The binder covers a mostly helical surface of large ribosomal subunit protein uL29, from the Terrabacteria group. Two phenylalanines and a methionine form a hydrophobic patch there, bordered by lysines, an arginine and other polar side chains.

Target sequence: MKANEVRKLSASELEEKLADLKKDLFFLRMQHATNQLDNPIKIAQVKKDIARVKTIIRQNQLEQ

The binder is a nanobody of 118 residues, starting as: EVQLVESGGGLVQPGGSLTLSCAASGFNGPPEAMAWYRQAPGKKRELVAGVSKAGKTIYMDSVKGRFTISRDNAKNSVYLQMNSLRAEDTAVYYCAALEDEDSDELYWGQGTLVTVSS

Backbone model:
């Protein structure tokens, strides 16, 4: 997920994207915990995407 | 101390319905995710449905359209409405919770038996 694409989202779109990414993370972690996840690198990728979205939300709040 | 207590299991005919409930206690606020797993005899435990604190849901393919997961964050409870039950749905159903984004620890209930038989 590219940073410039995330910066184009409205505040409500950012919150929705964050909720969706968190759902992806919980699904991946739960499948990993039950030995059902073939590619655990996806967990790290989703964690990075979450951090990027959170950073942009915070930057937007400070620039208001 | 964290506890997950399931209820609502039982014997039901094919095509019937059941509602499973799970009450969670001991968490610091609502868990980030709650889910239902099931384990049939001789099979691996498998994820059936999950719901995040934000209300985002997932379902395994074989239950889509038949099962609905929901949660009440104020009561720290999760529910599974099971409709159009089949013999293949016979299993012990376990409630599970994931407390936060950064922990890999899952919390489990004791399980409730669902038997679908004529």

Residues are numbered sequentially along each chain, not by an antibody scheme. All structures and effects on binding are computed with a model rather than measured. Each trial makes substitutions in the parent, meaning the best binder so far.

## Trial 1: Positions 35 and 98

The binder receives tryptophan in place of Ala35 in CDR1 and glycine in place of Leu98 in CDR3. Ala35 rests against target Met30, and Leu98 against target Phe26 and Arg29. Incorporating both is predicted to reduce affinity. No reliable pose emerges, but the tryptophan may crowd the methionine, and the glycine may leave a gap.

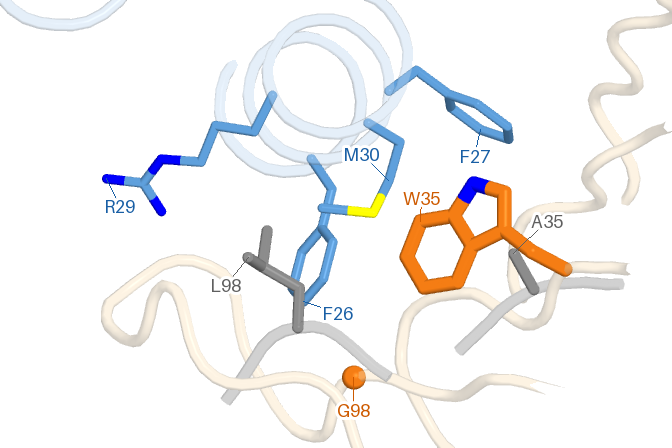
Tryptophan in place of Ala35 and glycine in place of Leu98, with old side chains gray, new ones orange, and target Phe26, Phe27, Arg29 and Met30 blue. Only one of the repeated predictions is pictured each time, with dashes for its possible hydrogen bonds; the discussion ignores those that don't recur across predictions.

## Trial 2: Positions 52 and 100

Glycine goes in place of Ser52, a CDR2 residue touching target Phe26, and leucine in place of Asp100, a CDR3 residue grazing target Arg29. If we introduce both, the model shows looser binding. The new contacts are uncertain. Glycine could slacken its loop, while leucine removes a negative charge near the arginine.

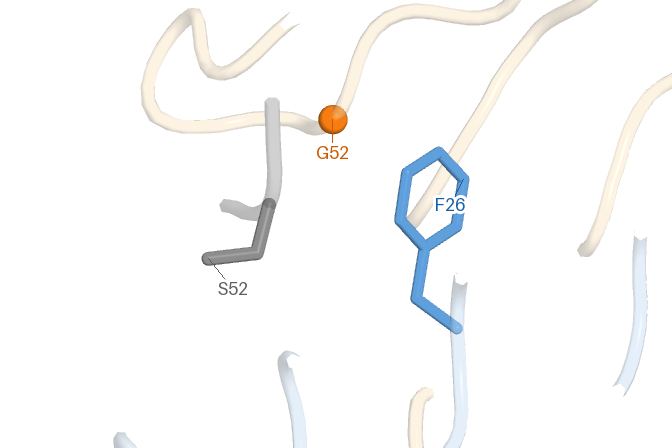
Glycine in place of Ser52, beside target Phe26.

## Trial 3: Positions 35 and 106

This variant has arginine in place of Ala35 and proline in place of Leu106 in CDR3. Both old residues touch target Met30, and Leu106 also meets target Ala33. The pair is unfavorable for predicted binding. The model cannot place it with confidence, and either a bulky charge against methionine or a constrained CDR3 backbone could be responsible.

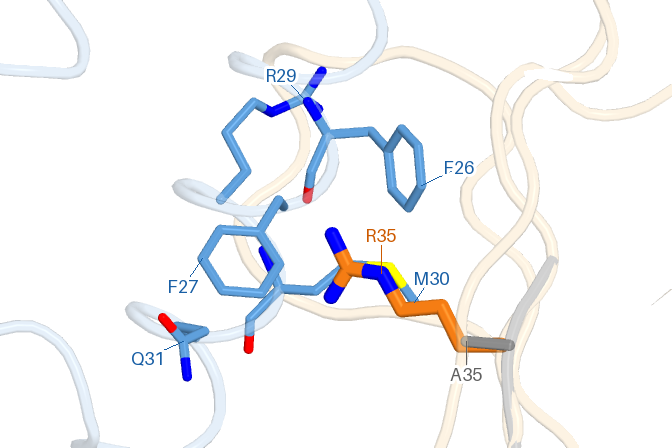
Arginine in place of Ala35, laid onto the parent's pose near target Met30 and its neighbors.

## Trial 4: Positions 54 and 106

Serine in place of Ala54, which skims target Ala19 from CDR2, accompanies valine in place of Leu106, which meets target Met30 and Ala33. The model estimates that binding hardly changes, so the parent stays. Ser54 remains marginal, and the shorter Val106 keeps only the methionine contact, suggesting that reaching target Ala33 matters little.

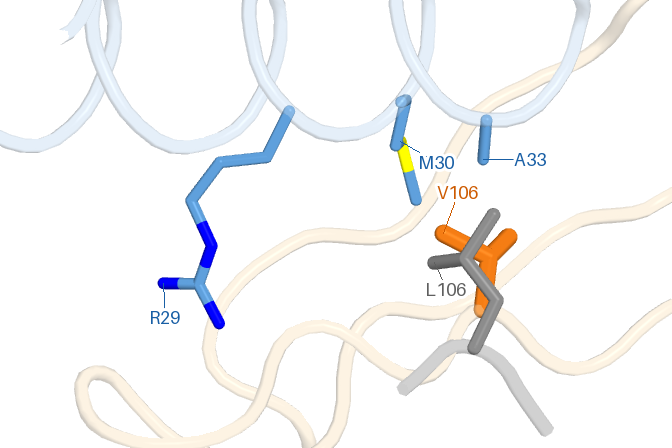
Valine in place of Leu106, with target Arg29, Met30 and Ala33.

## Trial 5: Positions 33 and 106

Valine goes in place of the binder's Ala33, which lies on target Phe26 in CDR1, and serine in place of Leu106, beside target Met30. With these introduced, computed affinity falls. There is no dependable pose to inspect. Valine may be too large for its site, or serine may give up hydrophobic contact that leucine and valine both supply at 106.

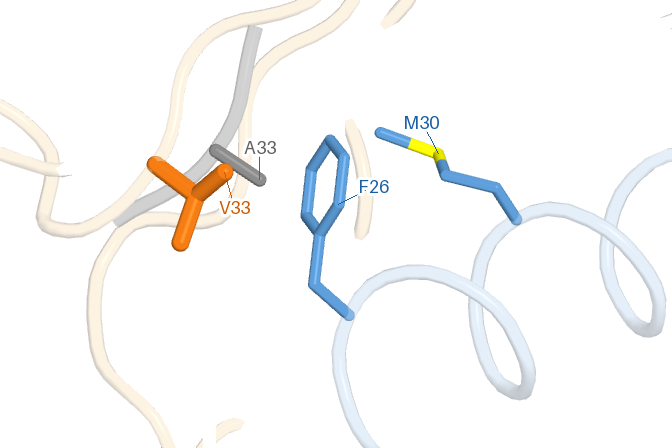
Valine in place of binder Ala33, with target Phe26 and Met30.

## Trial 6: Positions 58 and 98

The substitutions are leucine in place of Ile58, a CDR2 residue against target Phe27, and isoleucine in place of Leu98, against target Phe26 and Arg29. For this variant, predicted affinity rises, and it becomes the parent.

Both positions keep their partners, and binder Ile98 and Leu47 now also reach target Met30. Elsewhere, binder Arg45, Leu106 and Trp108 lose contacts with target Gln36, Met30 and Thr34, respectively. Shifting the branch points probably improves the fit to the hydrophobic patch, though neither substitution can be credited alone.

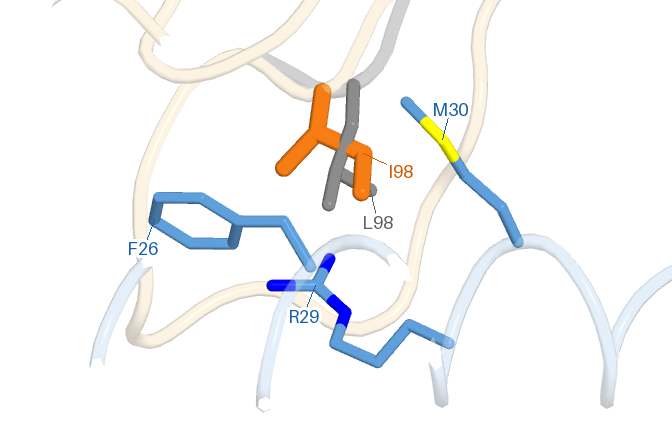
Isoleucine in place of Leu98, with target Phe26, Arg29 and Met30.

## Trial 7: Position 56

Valine goes in place of Lys56, a CDR2 residue that forms salt bridges with target Glu16 and Asp20 and lies along target Lys23. Incorporating it is expected to reduce affinity. Its contacts cannot be assigned, but a short, uncharged side chain probably serves this charged edge poorly.

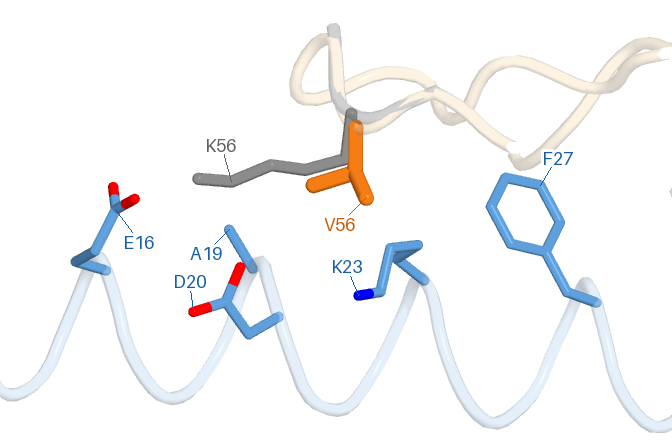
Valine in place of Lys56, laid onto the parent's pose near target Glu16, Asp20 and Lys23.

## Trial 8: Positions 56 and 58

Arginine goes in place of both Lys56, with its salt bridges, and Leu58, which touches target Phe27. If we introduce the pair, modelled binding is steady, and the parent stays. Arg56 loses target Asp20 but keeps target Lys23 and Glu16, adding a hydrogen bond to the latter's backbone. Arg58 still meets the phenylalanine, perhaps using its hydrocarbon stem much as leucine would.

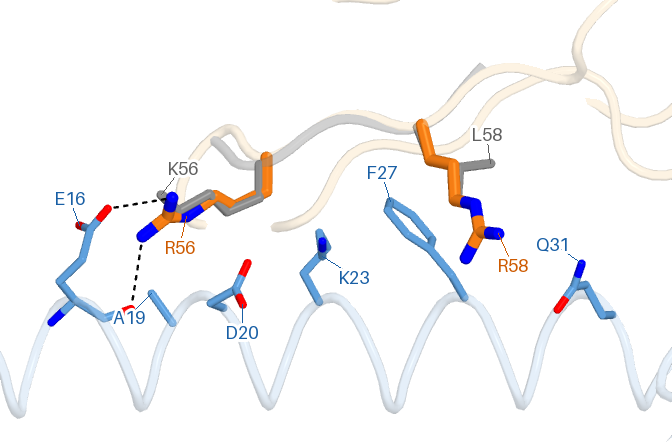
Arginine in place of Lys56 and Leu58, with target Glu16, Asp20, Lys23 and Phe27.

## Trial 9: Positions 50 and 98

Isoleucine goes in place of Gly50, which brushes target Phe27 from CDR2, and leucine in place of Ile98, which contacts target Phe26, Arg29 and Met30. The combination is strongly unfavorable for predicted binding and yields no trustworthy pose. The starting design accommodates Leu98, so crowding at 50 is a plausible cause, although the reversion may contribute.

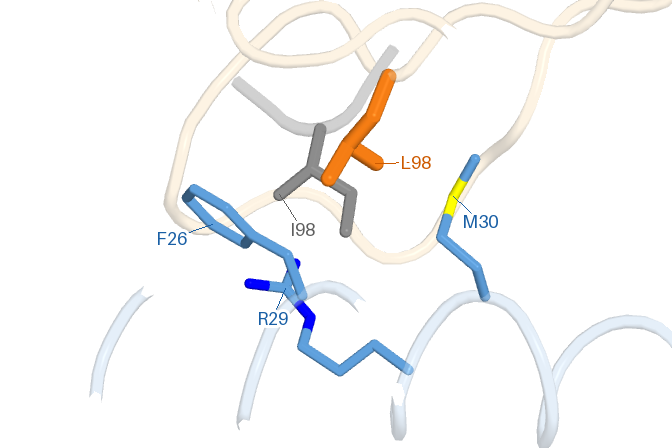
Leucine in place of Ile98, with target Phe26, Arg29 and Met30.

## Trial 10: Positions 54 and 100

Proline in place of Ala54, on the fringe of target Ala19, comes with serine in place of Asp100, which now makes a backbone hydrogen bond to target Arg29. The model estimates diminished binding, without settling on a structure. Proline may distort CDR2, or the aspartate's charge may be missed on this basic surface.

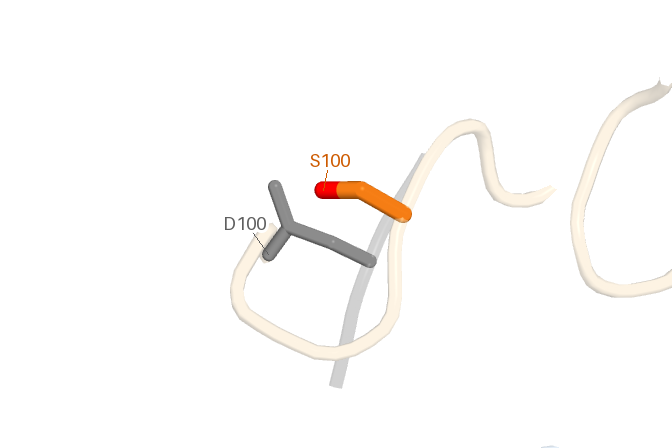
Serine in place of Asp100, with no target residue near enough to draw.

## Trial 11: Position 98

The only substitution is glutamine in place of Ile98, which sits among target Phe26, Arg29 and Met30. With it introduced, computed affinity falls sharply. Although the pose is unresolved, the loss belongs to this position. A polar amide probably sheds its water here without finding hydrogen bonds in return.

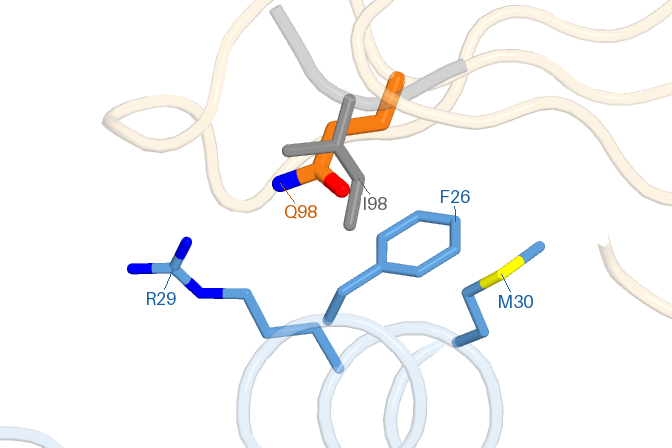
Glutamine in place of Ile98, with target Phe26, Arg29 and Met30.

## Trial 12: Position 56

Arginine in place of Lys56 now comes alone, at the site contacting target Glu16, Asp20 and Lys23. Predicted affinity stays level with that of the parent, which is retained. Arginine preserves the same contacts, so the two long, positive side chains appear interchangeable here.

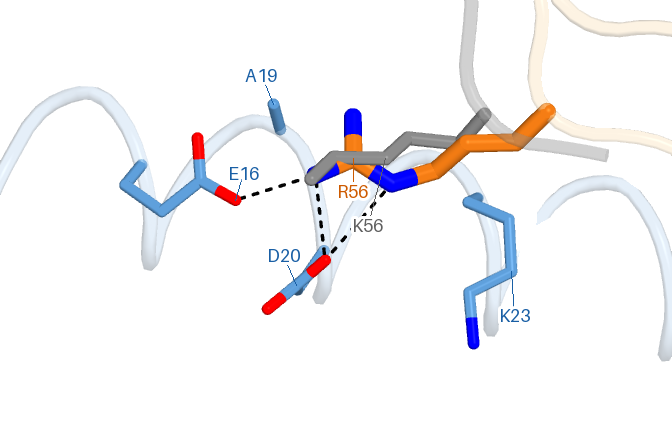
Arginine in place of Lys56, with target Glu16, Ala19, Asp20 and Lys23.

## Trial 13: Positions 52 and 104

Threonine goes in place of Ser52, now only grazing target Phe27, and proline in place of Asp104, a CDR3 residue lightly touching target Arg29 and Lys47. Incorporating both is predicted to boost affinity, and this variant becomes the parent.

Thr52 nestles against target Lys23 and Phe27, while Pro104 stays peripheral. Binder Ser103 gains a hydrogen bond to target Arg29, and Ile98 loses its contact with target Met30. Threonine's extra methyl group may fill space, and proline may steady CDR3, but their contributions cannot be separated.

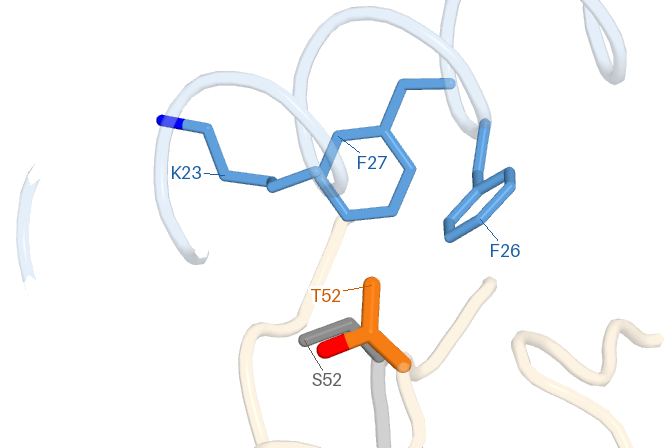
Threonine in place of Ser52, with target Lys23, Phe26 and Phe27.

## Trial 14: Position 101

Tryptophan goes in place of Glu101, a CDR3 residue that leans on target Phe26 and forms a salt bridge with target Lys54. If we introduce it, the prediction is much looser binding, with no reliable pose. The indole cannot form that salt bridge and is probably too bulky for the site.

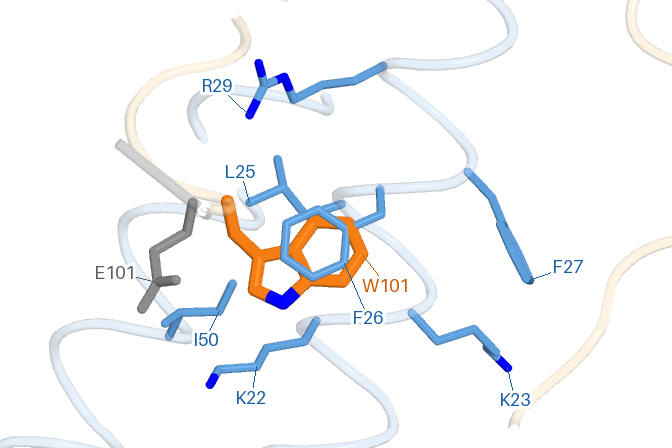
Tryptophan in place of Glu101, laid onto the parent's pose near target Lys22, Leu25, Phe26 and Arg29.

## Trial 15: Position 56

Glutamate goes in place of Lys56, which in this parent touches target Lys23 but no longer forms salt bridges. The substitution is favorable for predicted binding and is carried forward. Glu56 touches the same lysine, so contacts alone do not explain the gain. Reversing the charge may relieve repulsion while keeping a long, polar side chain. Valine and arginine were tried in a parent whose salt bridges were intact, so the preferred charge may depend on the pose.

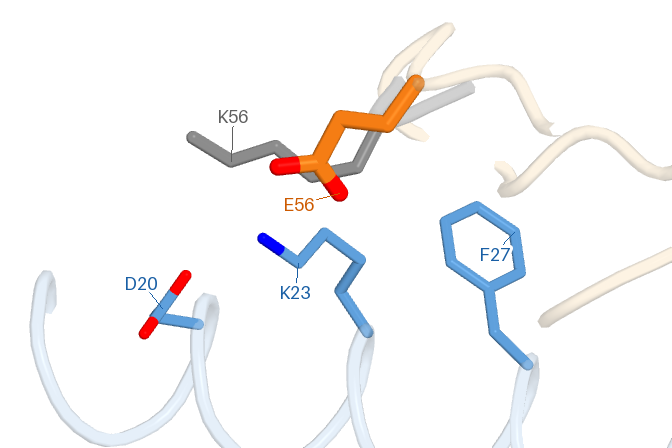
Glutamate in place of Lys56, with target Asp20, Lys23 and Phe27.

## Trial 16: Position 105

Aspartate goes in place of Glu105, a CDR3 residue that just reaches target Arg29. The model estimates essentially unchanged binding, and the parent stays. Asp105 is equally peripheral, which probably explains why shortening the side chain matters little.

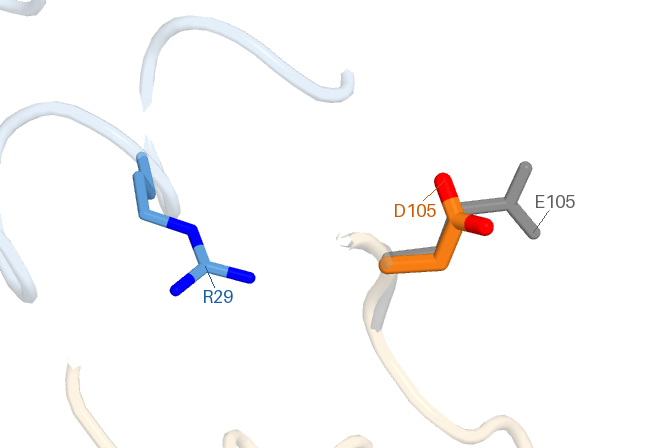
Aspartate in place of Glu105, beside target Arg29.

## What the target asks of a binder

The best design overall is: EVQLVESGGGLVQPGGSLTLSCAASGFNGPPEAMAWYRQAPGKKRELVAGVTKAGETLYMDSVKGRFTISRDNAKNSVYLQMNSLRAEDTAVYYCAAIEDEDSPELYWGQGTLVTVSS

It carries Thr52, Glu56, Leu58, Ile98 and Pro104. Its predicted binding is far better than that of the starting design, although the modelled interface is only moderately confident.

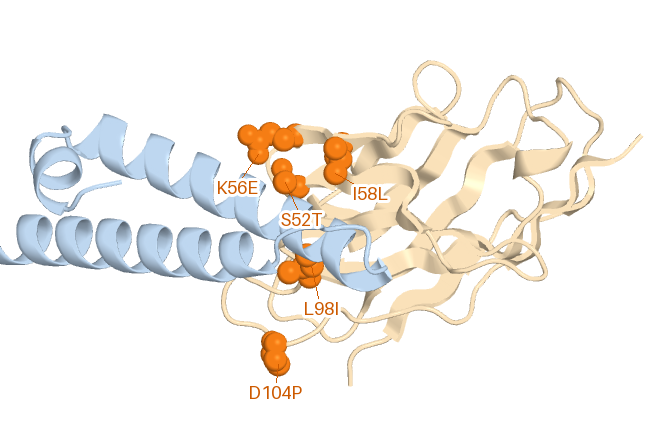
The final complex, with the target pale blue, the binder pale orange and side chains that differ from the start as orange spheres.

The predictions favor a close, largely nonpolar fit over target Phe26, Phe27 and Met30. Binder Ala33 and Ile98 cover the first, Thr52 and Leu58 the second, and Ala35, Tyr37 and Leu47 the third, with Tyr37 also hydrogen bonding to the methionine's backbone. The clearest preference in this patch is for a branched hydrophobic side chain over a polar one at binder position 98.

Around the patch, they favor acidic and hydrogen-bonding partners for the target's basic residues. Binder Glu101 pairs with target Lys22 and Lys54, binder Glu32 also pairs with target Lys22, and binder Glu56 lies against target Lys23. Binder Asp100 and Ser103 hydrogen bond to target Arg29.

The predictions argue against glutamine at binder position 98, tryptophan at 101 and valine at 56. They also suggest keeping positions 33, 35 and 50 small and retaining Asp100, though that advice rests on paired substitutions. Conservative changes at 54, 105 and 106 appear to make little difference.